A binder for this site has to cover a greasy patch while getting along with the charges around it. The target, a response regulator receiver domain-containing protein from Flavobacteriaceae, presents isoleucines, leucines and a proline alongside lysines, an arginine and an aspartate. Its loops also expose backbone groups, which need hydrogen-bond partners if they are shut away from water.

The target sequence is: MNIEVVIIDDDKILRKILTRIIQICDIAEKPLQFENGADALDFFVKENDKFKRRIIFLDINMPKMDGWEFIEKMDKHQLLHNQELFLLTSSIDKLDHVRAEQNPLIKEILIKPLTIDKLKSLSFLVH

The starting design, a 73-residue minibinder, is: GVEEVMKKFEALEAAHEEFLKKDEKIKKKLEKEGEIEDKDLMRAHRIMVSHTQNYIKKHAELEAELEEAKRQQ

Folding the sequences together gives this model.
């Protein structure tokens, strides 16, 4: 089963790192990449495929449209129904972690940078 | 006491903030080079992982110290 991976993060180097470790873990070869929530939202709304299952790594702190606003707008279009959504944060702030845990659309909130070991633990769930 | 533990939190957060500034400079330098060798990318990743794991560990240790200090108040 092929699963598509999406990376939404304004940090180009972090997107390159995450892409590389996703490949090392044999999860996907070429993730879709977006440098902000607005561009990602436009893509998903135009595609309007509520049934395609994806893994989405979503940075919380982004210019233009942060991760929380992206989630809200995707949910209004019913585009998160079938997604494995992982939030990425650079902070151990418990408020963001509690907020993520209370949202059933969010699989897990993860502290950046992701480790190879963490990604390996996720690859079982996505196959 | 509590005040002593809070000063340790402040020092840990300041050190973490300084790392993030250095990390941002490294990323901007890599972006300017155009083509990034895999070894440089993975070295940057290892440095970020190492710092972040240490930061999380020390933060958890300070949280435990804070709870103990509060019980002694």
């Amino acid at each position: 089963m092929n699963i598509e991976v999406v990376i939404i993060d304004d940090d180009k180097i972090l997107r390159k790192i995450l892409t590389r470790i996703i490949q090392i873990c044999d999860i996907a070869e070429k993730p879709l990449q977006f440098e902000n929530g607005a561009d990602a939202l436009d893509f998903f709304v135009k595609e309007n495929d509520k049934f395609k299952r994806r893994i989405i790594f979503l940075d919380i702190n982004m210019p233009k449209m942060d991760g929380w606003e992206f989630i809200e707008k995707m949910d209004k279009h019913q585009l998160l129904h079938n997604q494995e959504l992982f939030l990425l944060t650079s902070s151990i702030d418990k408020l963001d972690h509690v907020r993520a845990e209370q949202n059933p659309l969010i699989k897990e909130i993860l502290i950046k940078p992701l480790t190879i070991d963490k990604l390996k633990s996720l690859s079982f769930l996505v196959h | 006491g509590v005040e002593e533990v809070m000063k340790k939190f402040e020092a840990l957060e300041a050190a973490h903030e300084e790392f993030l500034k250095k990390d941002e400079k490294i990323k901007k330098k890599l972006e300017k080079e155009g083509e990034i060798e895999d070894k440089d990318l993975m070295r940057a990743h290892r440095i970020m992982v190492s710092h972040t794991q240490n930061y999380i560990k020390k933060h958890a240790e300070l949280e435990a110290e804070l709870e103990e200090a509060k019980r002694q108040q």

Nothing here is measured in a lab: the structures are computed, and so is every call on a substitution's effect.

The binder uses two helices. On the first, K27, L30 and E31 meet the target's stretch from D11 to L14. On the second, D38, L41, M42, H45 and M48 lie along the target helix carrying I17, R20 and I21, and later binder residues reach the target's P113, I111 and I92. Each step alters the reference, meaning the best design so far, and is judged against it.

Step 1 is L41F+M42T, in the second helix, where L41 rests against target K16 and I17, and M42 against target R20 and I21. The pair ranks far lower and is dropped. The prediction no longer settles on a reliable placement of the binder, so there are no new contacts to read. A bulky ring beside a short, polar threonine may fit the target helix poorly, but either substitution could be responsible.

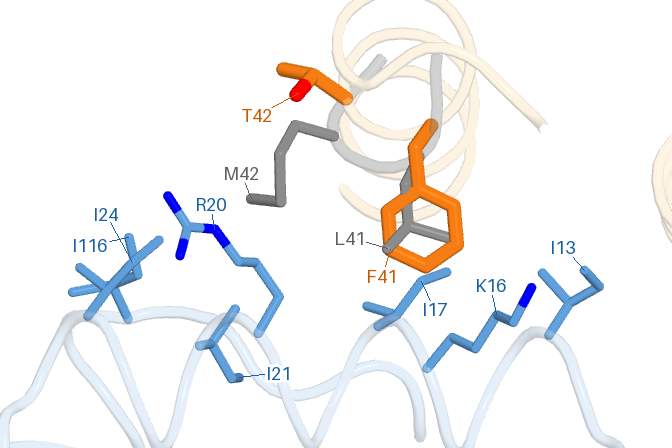
L41F+M42T, with old side chains in gray, new ones in orange and target residues, including K16, I17, R20 and I21, in blue. Dashes in these pictures mark polar contacts in a single prediction; the text counts only contacts that most of the models share.

Step 2 tries L30F+Q53T. In the first helix, L30 leans on target I13; in the second, Q53 just grazes target T115. This design is predicted to bind more weakly. F30 still meets I13, but the binder's neighboring E31 no longer does, and T53 has no lasting contact. The larger ring may disturb the local fit, though its effect cannot be separated from the threonine's.

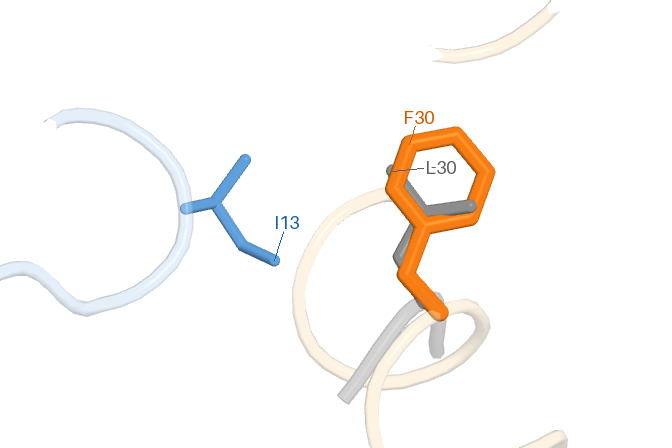
L30F beside target I13.

In step 3, M48F replaces a second-helix methionine that spans target L14, I17 and P113. It ranks lower. The ring keeps only P113, and binder K27 also loses target L14. Binder H16 and Y55 gain hydrogen bonds to the target backbone at S90 and I92, respectively, which apparently do not repay the lost nonpolar contact in this setting.

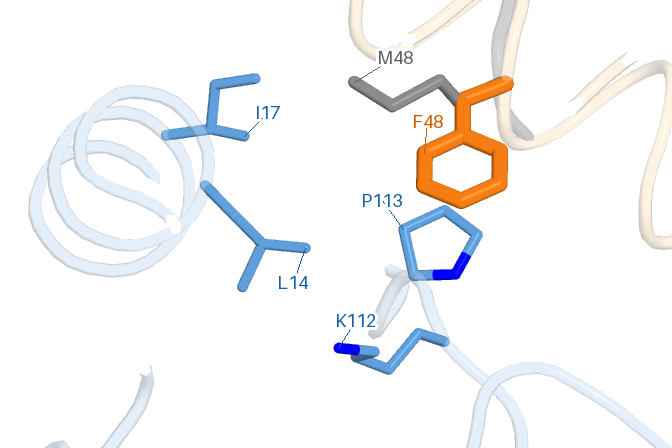
M48F with target L14, I17, K112 and P113.

Step 4, E31D, shortens a first-helix glutamate that lies against target K12 and I13, close to the like charge of target D11. The ranking hardly moves, and the starting design remains the reference. D31 trades those contacts for a salt bridge with K12, while binder M42 gains target I24 and binder H45 loses target I21. Better charge pairing and lost packing may roughly cancel.

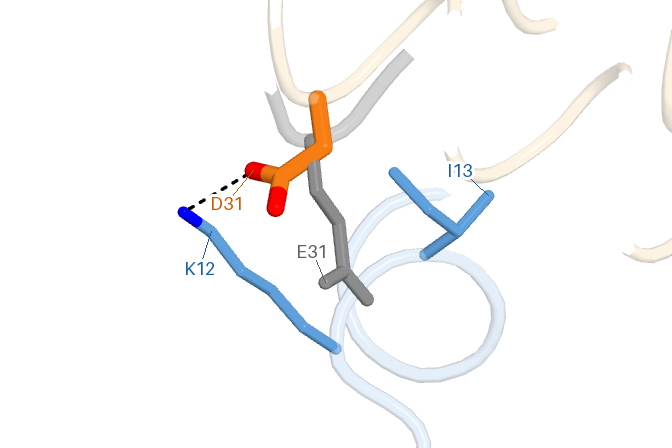
E31D next to target K12 and I13.

Step 5 combines M48I+Q53H, changing the methionine that covers target L14, I17 and P113 and the glutamine at the edge of target T115. Predicted binding is weaker. I48 reaches only P113, and H53 finds no steady partner. Binder M42 and H45 both lose target I21, and binder T52 loses P113. Isoleucine, branched close to the backbone, plausibly lacks methionine's reach, although the histidine may share the blame.

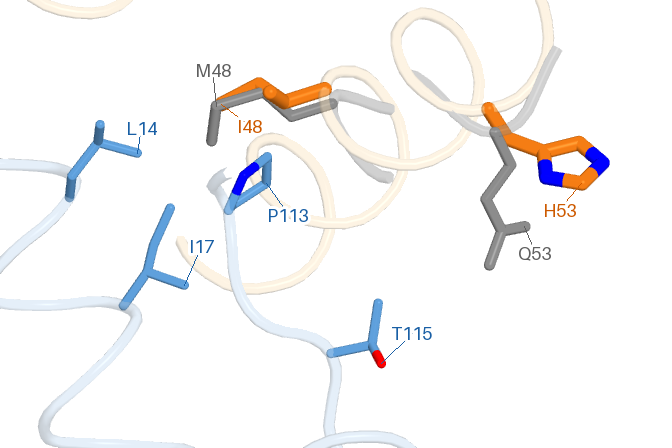
M48I+Q53H with target L14, I17, P113 and T115.

Step 6 is H45Y. This second-helix histidine sits on target I17 and I21 and hydrogen-bonds to the backbone of target L114. The variant is predicted to bind more tightly and becomes the reference. Tyrosine keeps those contacts, adds packing against target P113 and I116, and makes a further hydrogen bond to the I116 backbone. A longer aromatic side chain tipped with a hydroxyl seems well suited to a spot where nonpolar side chains adjoin exposed backbone. Elsewhere, binder H16 engages target S90 and S91, while binder K27, M42 and T52 lose target L14, I21 and P113, respectively.

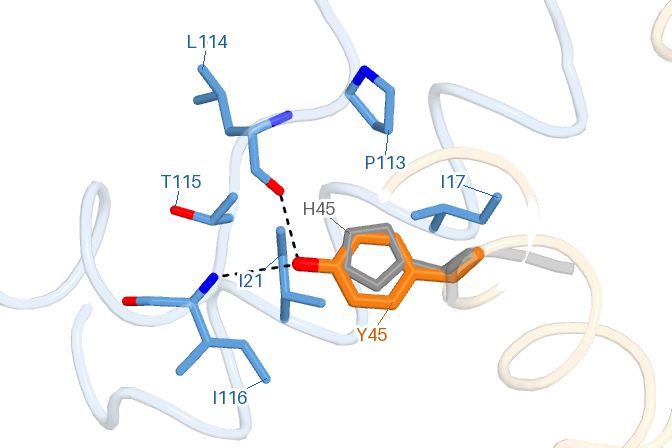
H45Y among target I17, I21, P113, L114 and I116.

With Y45 in place, step 7 makes L41D at the leucine lying on target K16 and I17. The design ranks far lower. D41 still touches the target's K16 and even forms a salt bridge with it, but it loses I17, and binder I36 shifts from that lysine to target I13. The likely lesson is that a salt bridge cannot make up for replacing the nonpolar cover of an isoleucine with a carboxylate that prefers water.

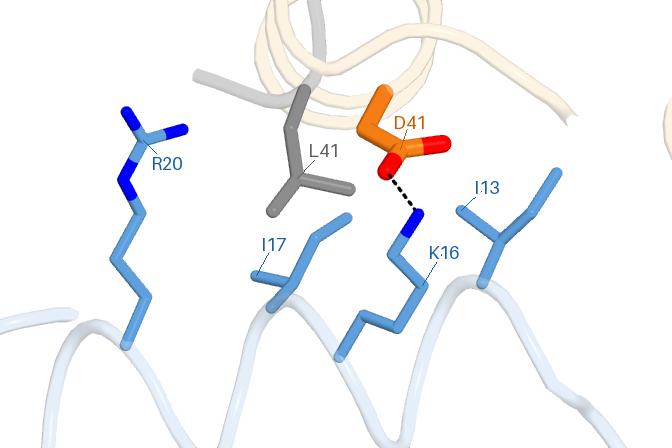
L41D with target I13, K16, I17 and R20.

Step 8, I56V, trims a carbon from a second-helix residue that contacts target I111. Predicted binding is essentially unchanged, so the reference keeps I56. Valine still reaches I111, which suggests that the extra carbon contributes little.

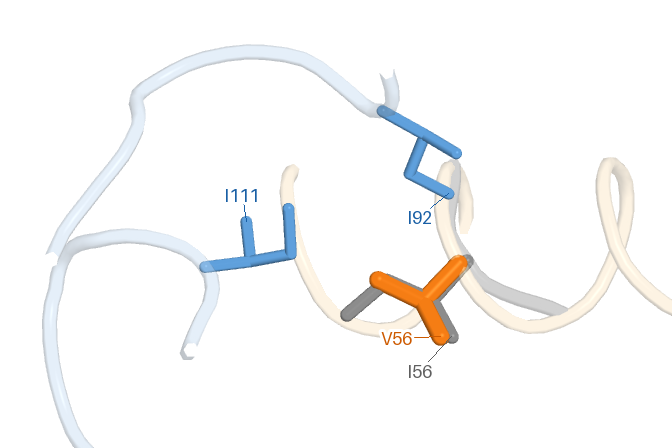
I56V near target I92 and I111.

Step 9 changes two first-helix residues with H16R+K27V. Binder H16 hydrogen-bonds to the target's S90 backbone and to S91, which it also rests against. Binder K27 lies along target D11 and I13 and forms a salt bridge with D11. Together the substitutions rank lower. R16 bonds to the backbone of target S90 and K112 but gives up S91, and V27 retains only I13. Losing the salt bridge is a plausible cost, though this pair does not isolate it.

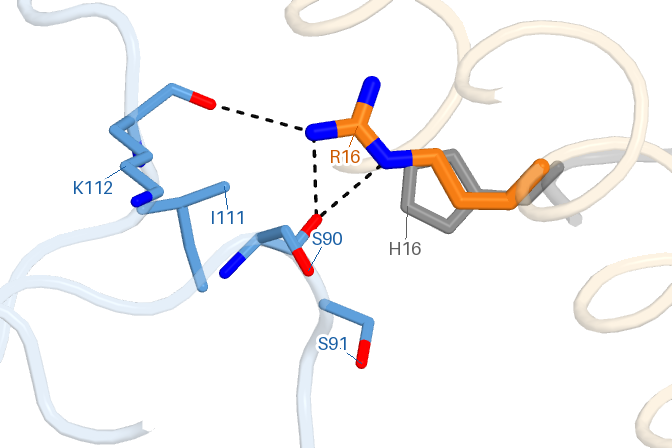
H16R with target S90, S91, I111 and K112.

In step 10, L30N puts an amide in place of the leucine on target I13. The result is predicted to bind more weakly. N30 only brushes I13, binder E31 loses that residue too, and binder H16 loses its hydrogen bond to target S91. Asparagine is probably too small and polar to cover an isoleucine well.

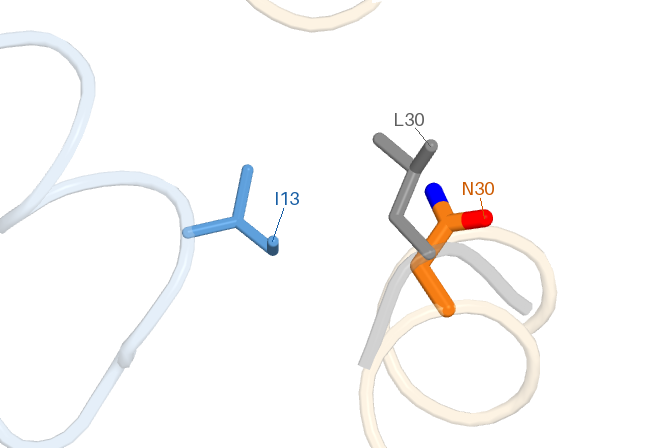
L30N beside target I13.

Step 11, E61K, reverses a charge on the second helix at a position with no consistent target contact. It ranks about level with the reference and is not kept. The lysine finds no partner either, which is presumably why its charge matters so little.

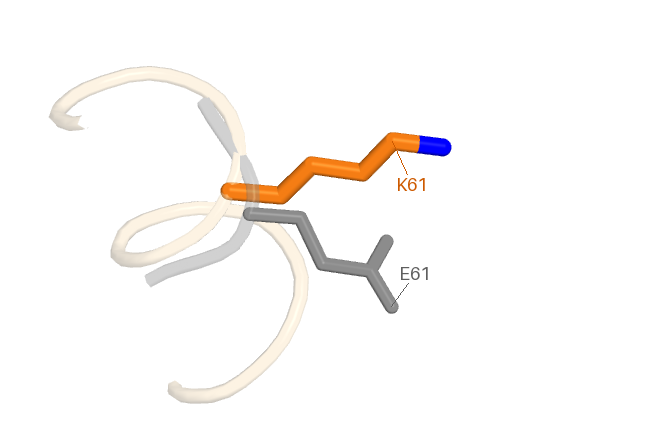
E61K, with no target residue close enough to draw.

Step 12 pairs H16K+M48F. The binder's H16 engages target S90 and S91, and its M48 covers target L14, I17 and P113. This design ranks higher, and both substitutions join Y45 in the reference. The binder's new K16 only skims S90, while F48 lies against I17 and P113. Binder K27 regains target L14 and binder V49 picks up P113, whereas binder T52 loses target I111, and binder Y55 loses S91 and its hydrogen bond to target I92.

M48F alone ranks lower in step 3, where the ring misses I17. Here it has both Y45 and the new lysine for company, so its fit may depend on its surroundings, or the lysine may supply the gain. Neither substitution can take sole credit.

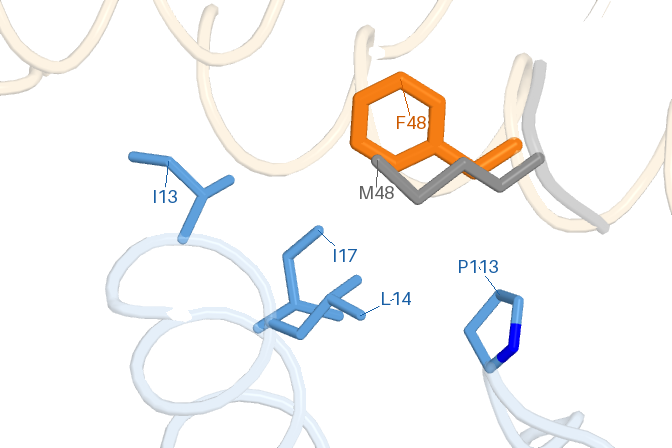
M48F with target I13, L14, I17 and P113.

Step 13 applies I56V to this new reference, in which I56 still contacts target I111. There is no appreciable change in rank, and isoleucine stays. V56 makes only glancing contact with target I92 and I111, while binder F48 gains target L14, so a small loss may be balanced by a small gain.

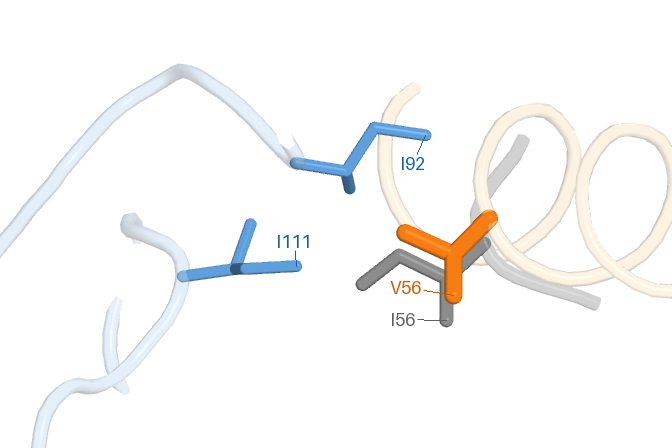
I56V alongside target I92 and I111.

Step 14 is E18A+S50E, one substitution in each helix, at positions that have no steady hold on the target. The pair is predicted to bind more weakly. Neither new residue makes a lasting contact, and the rest of the interface looks the same, so the contacts do not explain the drop.

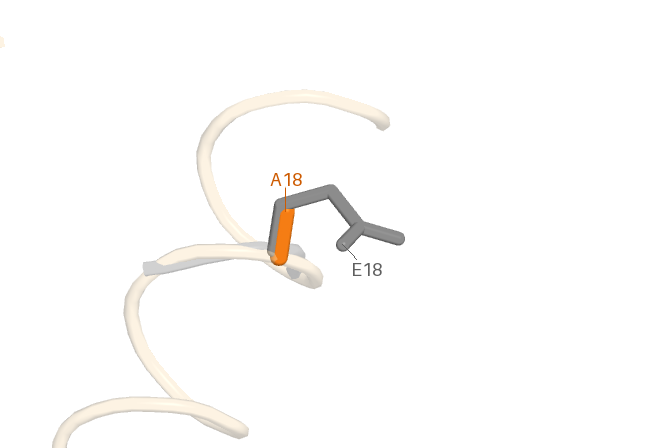
E18A, with no target residue near enough to show.

Step 15 tries A15E+I56V. In the first helix, A15 has no regular partner on the target, while I56 rests on target I111. Predicted binding stays about the same, and so does the reference. E15 remains unengaged, V56 grazes target I92 and I111, and binder F48 again picks up target L14. The added charge seems to be tolerated because it lies outside the contact surface.

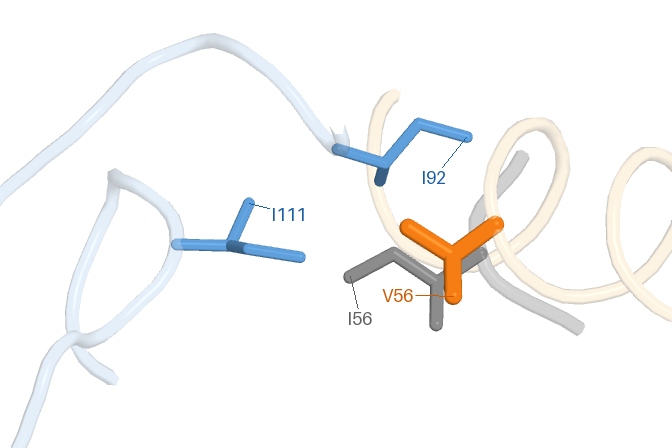
I56V facing target I92 and I111.

In step 16, I56V+K70I couples the same trim opposite target I111 with a change at a non-contacting lysine near the binder's end. The ranking is much the same, and neither is carried forward. I70 stays off the target and V56 touches it only lightly. Binder L41 gains target R20 and binder F48 gains target L14, a reminder that added contacts need not raise the rank.

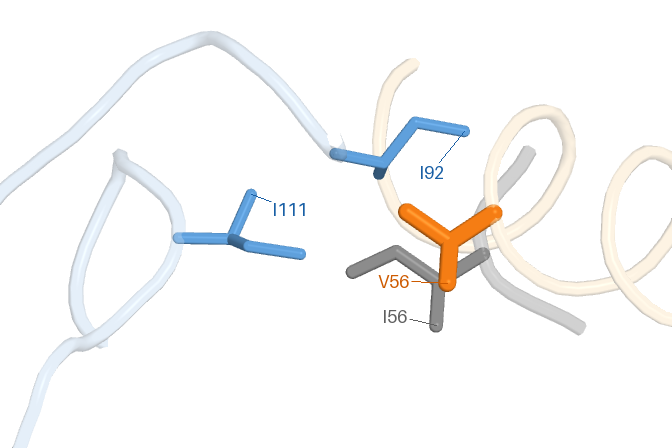
I56V with target I92 and I111.

Step 17, K16Q, replaces the binder lysine that only skims target S90 with a neutral amide. The design is predicted to bind far more weakly. Q16 hydrogen-bonds to the S90 backbone, and binder T52 and Y55 recover target I111 and S91. Meanwhile, binder F48 swaps target I17 for L14, binder K27 loses L14, and binder V49 loses target P113.

Much of the rearrangement from step 12 is thus undone by a single substitution. The lysine evidently matters despite its slight contact, perhaps through its charge or by letting the binder settle differently on the nonpolar patch.

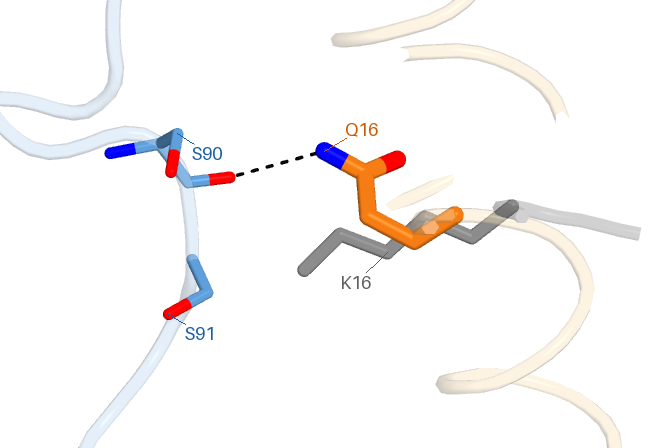
Binder substitution K16Q near target S90 and S91.

Step 18 makes E18A alone, at a first-helix glutamate with no persistent target contact. It ranks on a par with the reference and is not adopted. Alanine makes no contact either. This points to S50E, alone or in combination with E18A, as the cost in step 14, though the mechanism remains unclear.

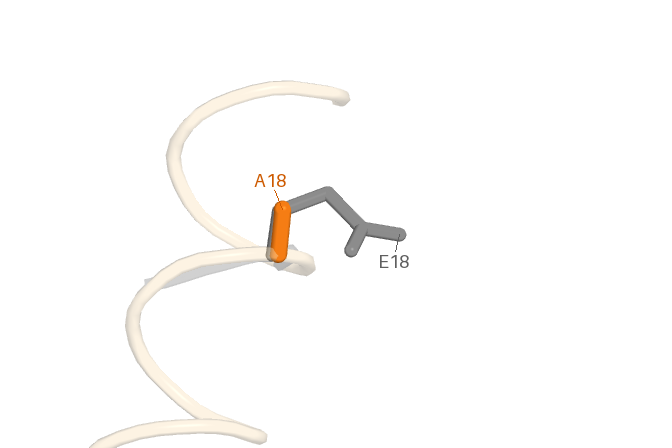
E18A, with no target residue within drawing distance.

Step 19, F19N, exchanges a first-helix aromatic residue that has no stable contact with the target for a small polar one. Predicted binding is about the same, and the reference stands. N19 also stays clear of the target, which probably explains the indifference, although it says little about the binder's own stability.

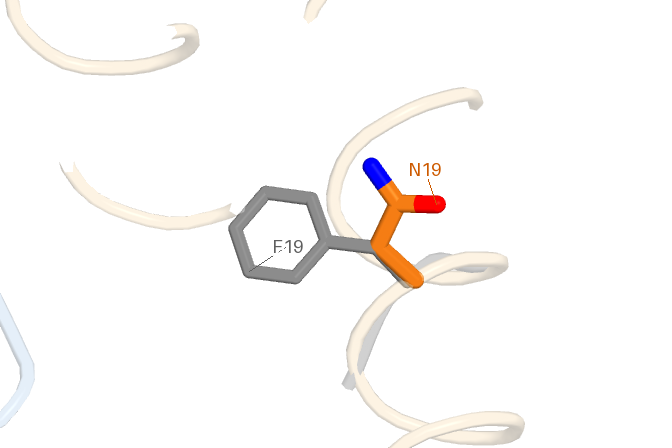
F19N, with no target residue close enough to appear.

The best design overall is the reference from step 12, carrying H16K+H45Y+M48F. It ranks higher than the starting design, and its interface is predicted with confidence.

Its sequence is: GVEEVMKKFEALEAAKEEFLKKDEKIKKKLEKEGEIEDKDLMRAYRIFVSHTQNYIKKHAELEAELEEAKRQQ

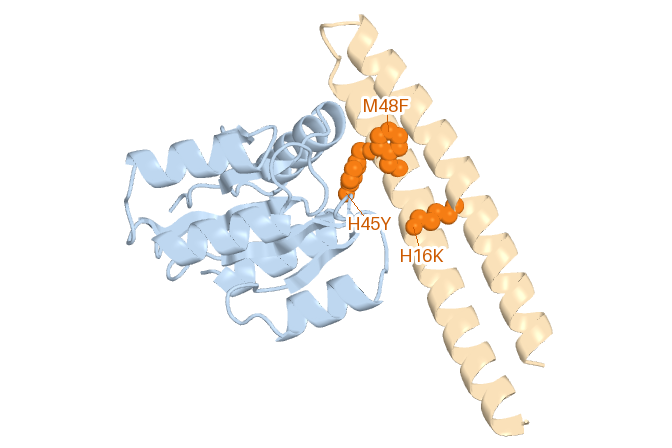
The whole final complex, with the target in pale blue, the binder in pale orange and the side chains of H16K+H45Y+M48F as orange spheres.

For this target, the predictions favor nonpolar cover over its I13, I17 and P113. On the binder, that means leucine at 30 and 41, and tyrosine at 45, where it can both pack and hydrogen-bond to the backbone of target L114 and I116. Binder position 48 appears to need a hydrophobic side chain that reaches I17 as well as P113: methionine does so at the start, and phenylalanine does so alongside binder Y45 and K16. Lysine at binder position 16 is strongly preferred over glutamine, even though it hardly meets the target. Around this core, the best design keeps M42 against target R20 and I24, along with salt bridges from binder K27 to target D11 and from binder D38 to target R20, though none of these is tested alone.

The predictions disfavor aspartate at binder position 41 and asparagine at 30, as well as the pairs L41F+M42T, L30F+Q53T, M48I+Q53H, H16R+K27V and E18A+S50E. Binder position 56 accepts isoleucine or valine, position 31 accepts either acidic residue, and positions 15, 18, 19, 61 and 70 tolerate the substitutions tried. Above all, they warn against gaining a salt bridge or hydrogen bond at the expense of packing on the target's I17.